# Mutations in a minibinder against bacterial inorganic diphosphatase

The target was a bacterial inorganic diphosphatase.

Target sequence: MADLTTLPHHLDSARQSCRAIVETPRGRRSKFDYDPESGLFELGGLLAEGMAFPLDFGFVPSTLGEDGDPLDVLVLTDEPTFVGCLLTVRLLGVMEAEQTEDGRTARNDRLLAVAESSYLYEKISHVDQLPGAVVEQLQQFFVNYNAAKGKQFEVLAVRGPGRAAELVRQGSEALRRKQAGH

Starting binder sequence: SEERKKLLEKLSKKYPKEYEELKEKVTKGGKELLERSPGQKTFRPSQIVDVDEGERELMRRGMPASDAIELVEVYTEEFAEELDKEVAAAQ

Predicted complex (target, then binder):
């Protein structure tokens, strides 16, 4: 089985679309994480009682973030998908954020996207078209999620799809540079 | 790239004023970038103009979000690619 993190991201500038792989579907209390070594999705932990992932949560393949993992993405869908679901998404924007643990701070951005096949969100192309309360609740989820783990999470800015696409391209270039250096 | 050029032709006819304004901003941004980064060989759209503010400004003027995104993103990507070629040709 090929490593899922190496699948082409298929960034399409004209459509602002790319691919995503779901790790933890919306509504799940169980957090699943892809493990390239085994080729499986591991149960990485459980959220506290009463918490659940607000959207499908996964990664954009063939990207490298500052934390050494692929870029994370939250996906709006008409219904939750499933662990390991590959789909095409349209980028809506990005929550640019920092995570602080033990006095050390690093970028920990969250791309925002919609499933390309969505009927419910077919006319949404920009994060500014979402209700502000919905975006604020997504931010608060990650603040609470990280606080439960003893980490601080701070959203620096919420930016549009052009910035999101730039981050995917930068992550793709960073991965290629890392691989070429070996 | 042919798909992107066709899209830009469509958008330039639909939004001629906004297209020319973007062209002016991107041309200025590109010139300034070359002056401050004389050894740089490849360029990114975000180094040329603030694409996020560009999208939001057009939306505030009433342009549909999808059109604003396409106009800003596709134009600046095409410009950046042409800038890369110009720098390479000068070497």
């Amino acid at each position: 089985m090929a490593d899922l993190t190496t699948l082409p991201h298929h960034l399409d500038s004209a459509r602002q679309s790319c691919r995503a792989i779901v790790e933890t579907p919306r509504g799940r209390r169980s957090k699943f994480d892809y493990d390239p070594e085994s080729g499986l999705f591991e149960l990485g932990g459980l959220l506290a009682e009463g918490m659940a992932f607000p959207l499908d949560f996964g990664f954009v393949p063939s990207t490298l973030g500052e934390d050494g993992d692929p870029l994370d993405v939250l996906v709006l869908t008409d219904e939750p998908t499933f662990v390991g679901c590959l789909l095409t998404v349209r980028l809506l924007g990005v929550m640019e954020a920092e995570q602080t643990e033990d006095g050390r701070t690093a970028r920990n951005d969250r791309l925002l996207a919609v499933a390309e096949s969505s009927y419910l969100y077919e006319k949404i192309s920009h994060v500014d078209q979402l209700p502000g309360a919905v975006v604020e609740q997504l931010q608060q989820f990650f603040v609470n999620y990280n606080a439960a783990k003893g980490k601080q999470f701070e959203v620096l800015a919420v930016r549009g799809p052009g910035r999101a696409a730039e981050l995917v391209r930068q992550g793709s270039e960073a991965l290629r540079r890392k691989q070429a250096g070996h | 790239s042919e798909e992107r050029k066709k899209l830009l032709e469509k958008l330039s006819k639909k939004y001629p004023k906004e297209y020319e304004e973007l062209k002016e901003k991107v041309t200025k941004g590109g010139k300034e970038l070359l002056e401050r980064s004389p050894g740089q060989k490849t360029f990114r759209p975000s180094q040329i103009v603030d694409v996020d503010e560009g999208e939001r400004e057009l939306m505030r003027r009433g342009m549909p979000a999808s059109d604003a995104i396409e106009l800003v993103e596709v134009y600046t990507e095409e410009f950046a690619e042409e800038l890369d070629k110009e720098v390479a040709a000068a070497q």

All structures and changes in binding described here were predicted by computation, not measured.

## E70Q

The E70Q variant was predicted to bind the target more tightly than the starting design. In binder helix 4, E70 had made no stable contact with the target, and Q70 only grazed target A14. So faint a contact hardly explained the gain, although removing a negative charge from this edge of the interface may have helped. The variant became the incumbent, the best design so far and the basis for further mutations.

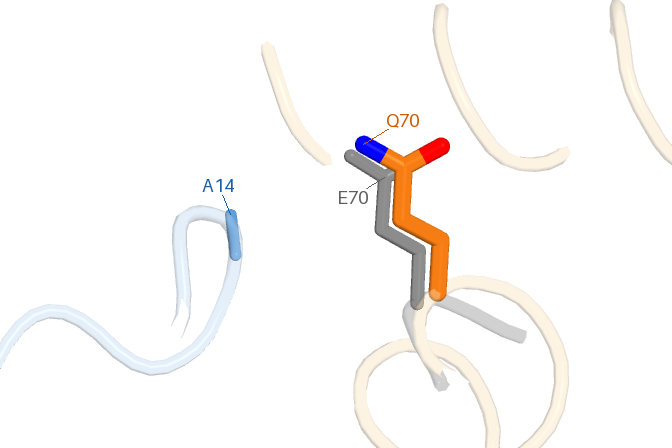
E70Q is shown beside target A14, with the old side chain in gray, the new one in orange and the target in blue. These views use one predicted model apiece and draw its polar contacts as dashes; the discussion ignores those that don't recur across predictions.

## E55G and I69T

With E55G and I69T, predicted binding deteriorated sharply against the incumbent. Binder E55, in helix 3, had hydrogen-bonded to the backbone of target G162, while I69, in helix 4, had nestled against target Q16, S125, H126 and P161. The variant could not be placed reliably on the target and was dropped. Glycine removes the side chain and tends to destabilize helices, and threonine offers less nonpolar surface than isoleucine, so either mutation could have been responsible.

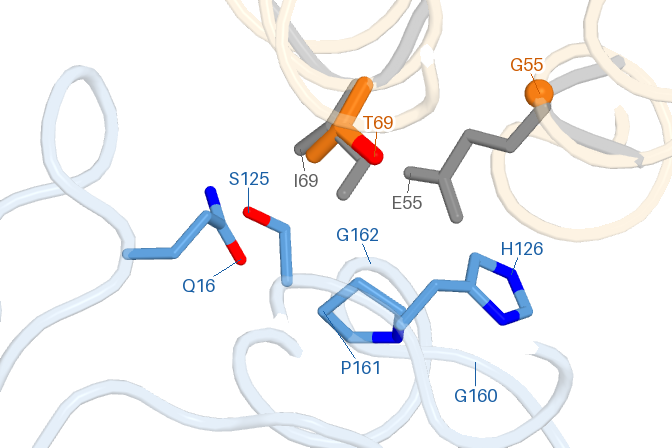
E55G and I69T are laid onto the earlier pose near target Q16, S125, H126, P161 and G162.

## M59T and Q70W

As a result of M59T and Q70W, predicted affinity fell steeply. Binder M59, in helix 3, had rested against target H126, and Q70 had brushed target A14. No dependable bound structure emerged. Threonine may have been too short to reach the histidine, or tryptophan too bulky for its site, but the pair could not separate these possibilities. Neither was kept.

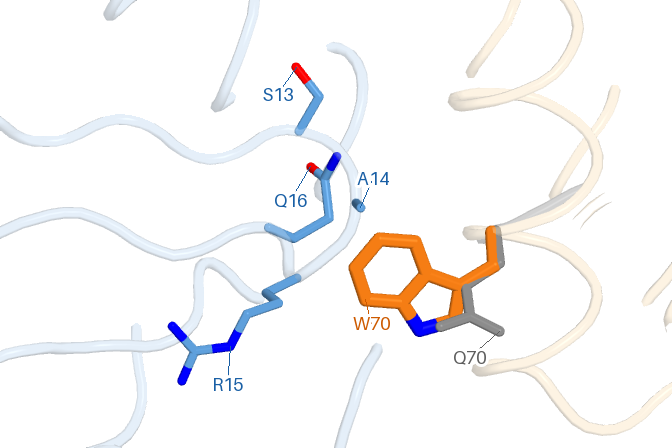
Q70W is overlaid on the earlier pose beside target S13, A14, R15 and Q16.

## I69Q and E77R

The predicted outcome of I69Q and E77R was a large loss of binding, so the incumbent stayed. These helix 4 mutations put a polar amide where I69 had packed around target H126 and P161, and reversed the charge of E77, which had hydrogen-bonded to target S13. Either could plausibly have disrupted the interface, but the variant's placement was too uncertain to reveal new contacts.

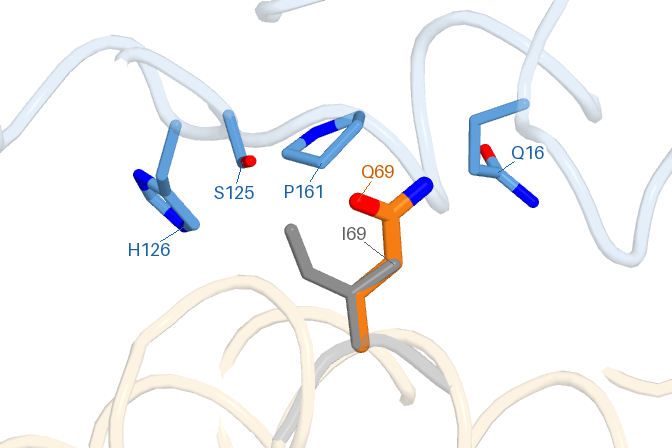
I69Q is superimposed on the earlier pose among target Q16, S125, H126 and P161.

## R4F and E55T

Computed affinity following R4F and E55T turned out much lower. In binder helix 1, R4 had only skimmed target A14, and F4 found no lasting partner. T55 lost the glutamate's hydrogen bond to the backbone of target G162 and just grazed target H126. Binder V51 also came away from G162. These losses made E55T the likelier cause, though it was not tested alone, and both mutations were discarded.

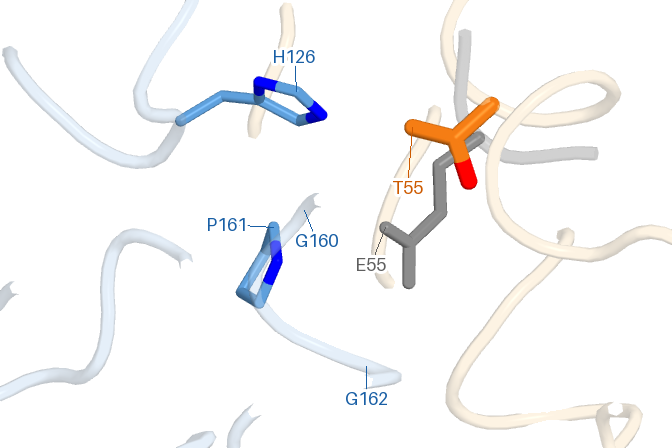
E55T is shown with target H126, G160, P161 and G162.

## R56Y

The R56Y variant was predicted to bind far less tightly than the incumbent and was rejected. From binder helix 3, R56 had lain against target H126, formed a salt bridge with target D128 and hydrogen-bonded to the backbone of target V158. With tyrosine, no convincing complex was found. Arginine combines reach, positive charge and several hydrogen-bond donors, a combination that a neutral ring probably could not replace.

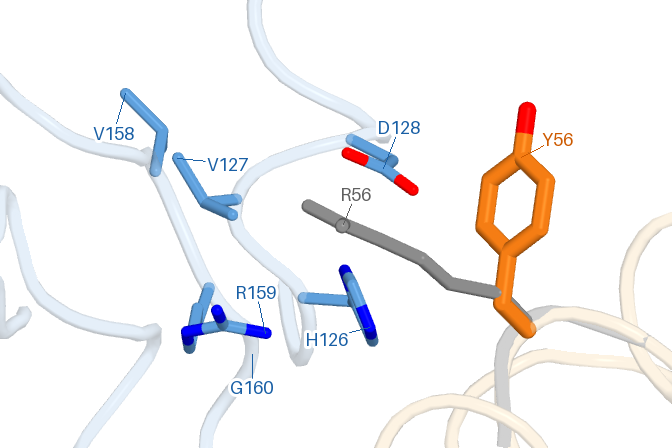
R56Y is laid onto the earlier pose near target H126, D128 and V158.

## A65H

With A65H, modelled binding deteriorated severely, and the incumbent stood. Binder A65, in helix 4, had lightly touched target S125, H126 and Q129, whereas the histidine variant had no trustworthy placement. The likely reading was that the site had room for a methyl group but not a ring. A residue with only light contacts can still be tightly limited in size.

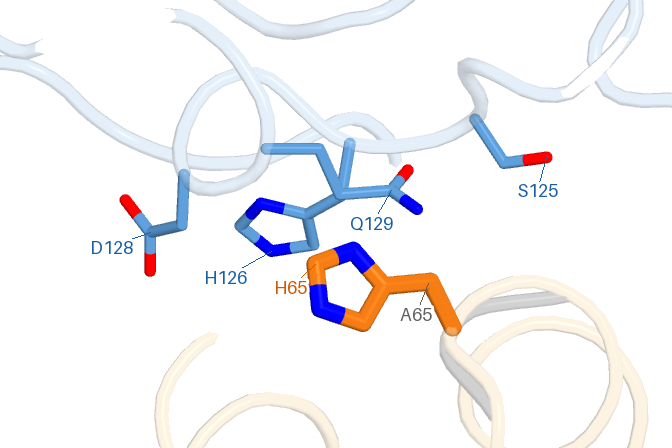
A65H is overlaid on the earlier pose beside target S125, H126, D128 and Q129.

## R56E and Q70I

As a result of R56E and Q70I, expected affinity dropped greatly, and neither was retained. No reliable complex was available to inspect. Binder E56 would, however, have faced target D128 with a like charge where arginine had formed a salt bridge. Repulsion was a reasonable explanation, although replacing binder Q70 near target A14 might also have contributed.

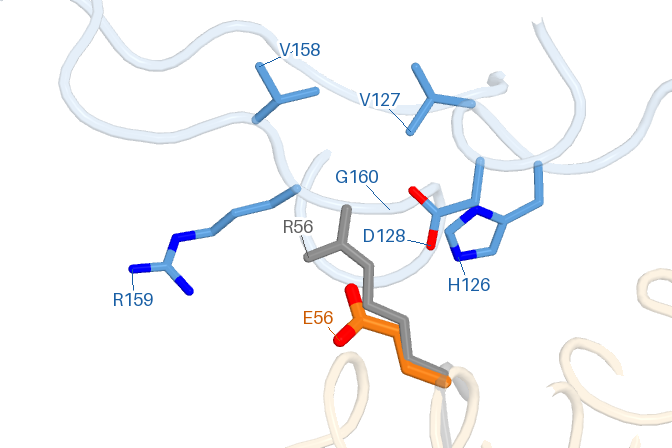
R56E is superimposed on the earlier pose near target H126, D128 and V158.

## E73Y

For engagement of the target, the predicted outcome of E73Y was an improvement. In binder helix 4, E73 had touched target G162 and hydrogen-bonded to its backbone. Y73 gave up that bond but spread across target S13, G162, A165 and E166. Small residues such as glycine and alanine leave space on a helix face, and covering it with a largely nonpolar side chain probably helped, as might removing an acid near target E166.

Elsewhere, binder R44 gained packing with target Q170, binder R56 with target D128, and binder S46 added a backbone hydrogen bond to target E166. Binder V51 lost its contact with target G162. This variant became the incumbent.

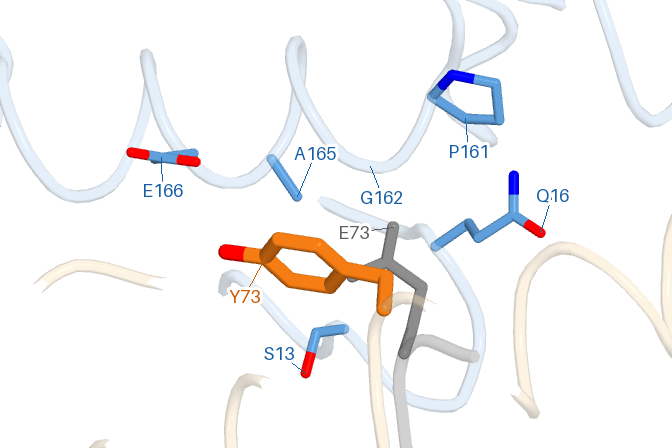
E73Y is shown against target S13, G162, A165 and E166.

## R44W and S66H

Predicted affinity following R44W and S66H came out higher. In a binder loop, R44 had contacted target E166 and Q170, forming a salt bridge with the former. W44 lost the charge pair but lay along target E166, R169, Q170 and E173, whose side-chain carbons can support a broad aromatic ring. In binder helix 4, S66 had scarcely reached target S125, whereas H66 hydrogen-bonded to target Q16. This comparison alone could not apportion the credit, and both mutations entered the incumbent.

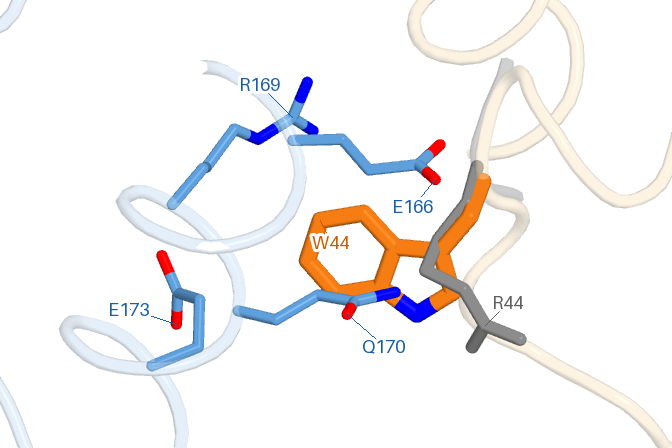
R44W is shown alongside target E166, R169, Q170 and E173.

## Y73E

The Y73E variant was predicted to bind much less tightly than the incumbent. The restored glutamate regained its hydrogen bond to the backbone of target G162 but lacked tyrosine's packing against target S13 and E166. Binder H66 also lost its bond to target Q16. The reversal suggested that a hydrogen bond did not make up for less coverage and an added negative charge here. Y73 stayed.

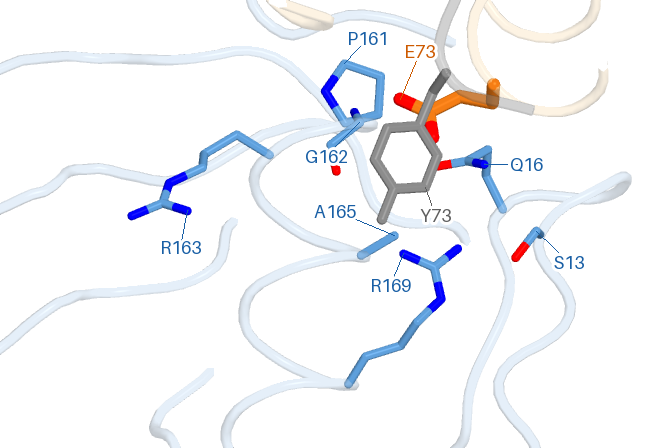
Y73E is shown near target S13, P161, G162 and A165.

## H66S

With H66S, predicted binding held about steady. Binder S66 gave up the hydrogen bond to target Q16 and returned to a glancing contact with target S125. That bond therefore seemed to be worth little, which pointed to R44W as the source of the earlier paired gain. The incumbent kept H66.

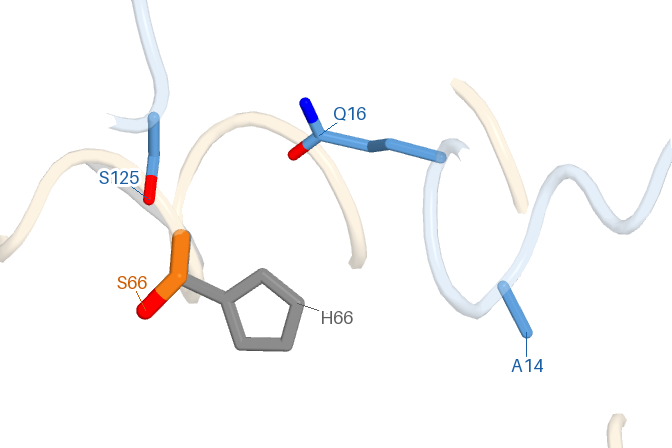
H66S is shown with target A14, Q16 and S125.

## D84Q

After D84Q, computed affinity remained essentially the same. Neither side chain at this position in binder helix 4 made a persistent contact with the target, so there was apparently little to gain or lose. The mutation was not carried forward.

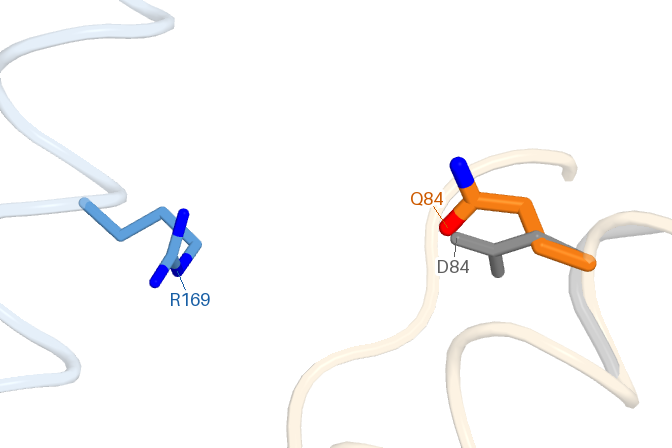
D84Q is shown with target R169.

## Y73I

The predicted outcome of Y73I was no appreciable change in binding. Binder I73 still covered target S13 and G162, though not E166. Around it, binder V51 regained contact with target G162, and binder E55 gained a hydrogen bond to target H126 and packing with target P161. Binder H66 lost its bond to target Q16. Set beside the glutamate result, this suggested that position 73 needed nonpolar bulk but not necessarily a ring. The incumbent retained tyrosine.

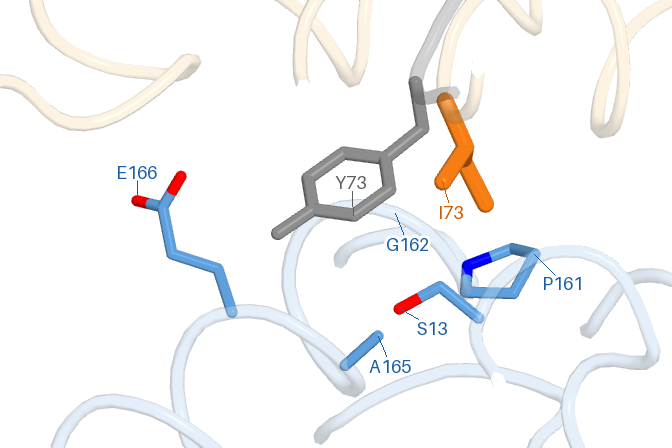
Y73I is shown against target S13, G162, A165 and E166.

## L7R and V74A

Modelled affinity following L7R and V74A turned out lower. In binder helix 1, R7 pressed against target A14, which leucine had only brushed. In helix 4, A74 lost valine's packing with that same residue. Binder Y73 also parted from target S13. New hydrogen bonds, from binder E55 to target H126 and from binder Q70 to the backbone of target S13, apparently did not compensate. Lost packing or the introduced charge could have been at fault, and the pair was dropped.

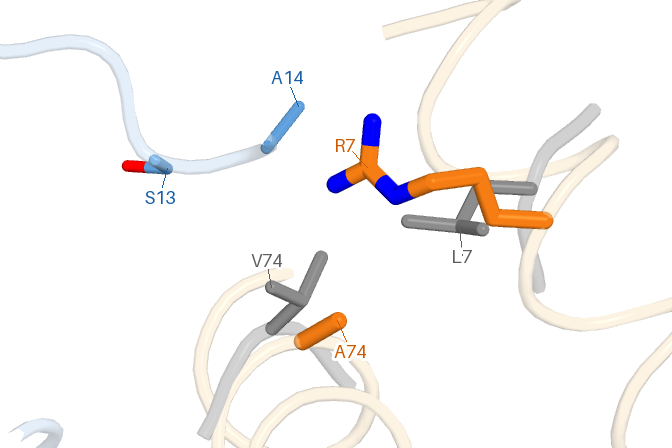
L7R and V74A are shown beside target S13 and A14.

## H66S and Q70R

The variant carrying H66S and Q70R was predicted to bind about as tightly as the incumbent, which remained in place. Binder S66 again lost the bond to target Q16. Binder Q70 by now hydrogen-bonded to the backbone of target A14, and R70 did likewise. Since H66S alone had been neutral, arginine appeared to be a fair substitute, perhaps because its side chain, like glutamine's and unlike glutamate's, can donate a hydrogen bond.

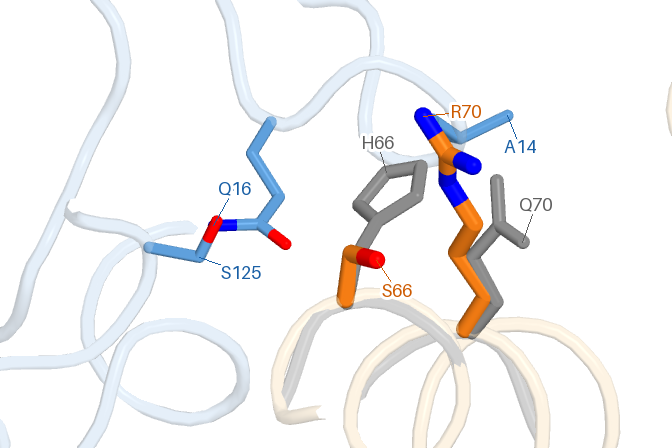
H66S and Q70R are shown with target A14, Q16 and S125.

## I69V

With I69V, expected binding stayed roughly level with the incumbent's. Binder V69 kept isoleucine's contacts with target Q16 and P161 but lost those with S125 and H126, while binder E55 gained a hydrogen bond to target H126. A smaller branched hydrophobic residue thus seemed sufficient, though it brought no advantage and was not adopted.

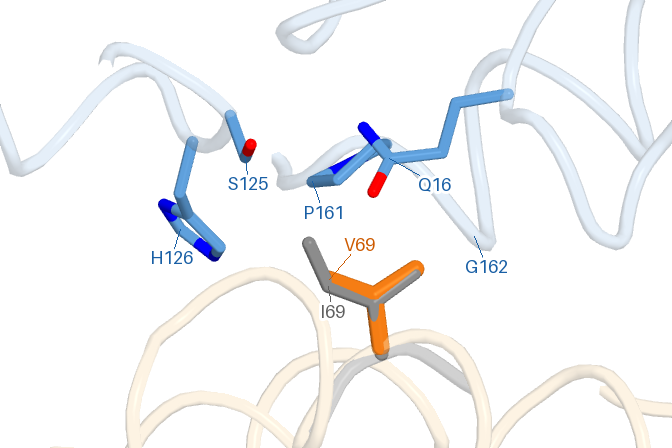
I69V is shown among target Q16, S125, H126 and P161.

## P45R

As a result of P45R, predicted affinity decreased sharply. Binder loop residue P45 had sat against target E166. R45 made a backbone hydrogen bond to that residue but brought its positive charge close to target R169. Binder W44, H66 and V74 lost their contacts with target E166, Q16 and A14, respectively, although binder E55 gained contacts with target H126 and P161. Repulsion and the loss of proline's rigidity may both have shifted the interface, and the mutation was rejected.

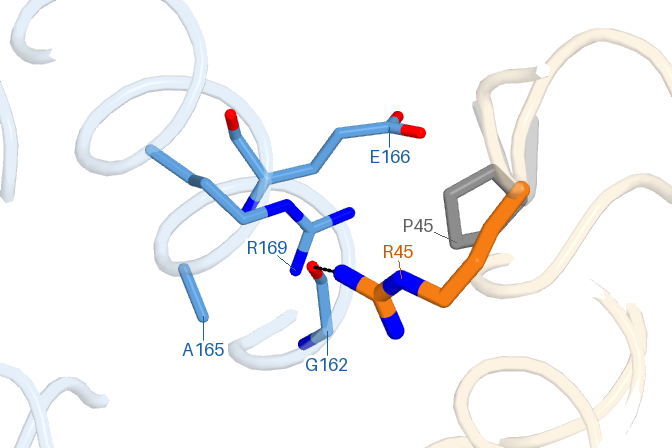
P45R is shown near target G162, A165, E166 and R169.

## The final design

The best design overall carried R44W, S66H, E70Q and E73Y. It was predicted to bind far better than the start, and its interface was modelled with confidence.

Final binder sequence: SEERKKLLEKLSKKYPKEYEELKEKVTKGGKELLERSPGQKTFWPSQIVDVDEGERELMRRGMPAHDAIQLVYVYTEEFAEELDKEVAAAQ

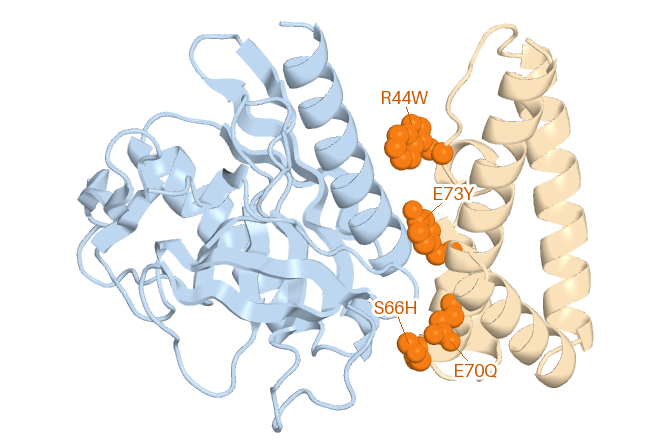
The final complex is shown with the target in pale blue, the binder in pale orange and the side chains that differ from the start as orange spheres.

## What this target wants from a binder

The predictions favored nonpolar coverage of the target helix running from P161 to E173. That meant tryptophan at binder position 44 and tyrosine or isoleucine at 73, where glutamate was much poorer. Proline suited binder position 45, whereas arginine there, close to target R169, was a change to avoid.

In binder helix 3, they favored arginine at 56, meeting target H126, D128 and the V158 backbone. Binder D52 and E55 supplied hydrogen bonds to the target backbone at G160 and G162, and binder M59 lay against target H126. D52 was never varied, and the case for E55 and M59 rested on paired mutations.

In binder helix 4, the predictions favored a small residue at 65, isoleucine or valine at 69, and glutamine or arginine at 70. Polar replacements at 69 and hydrophobic ones at 70 accompanied large losses, though always alongside another mutation. The same caution applied to keeping binder V74 against target A14, and binder E77, which bonded to target S13 and joined binder E81 in salt bridges with target R169. Binder positions 66 and 84 tolerated the substitutions tried. Across the series, an extra hydrogen bond was by itself a poor guide to predicted affinity, and packing, size and charge appeared to matter more.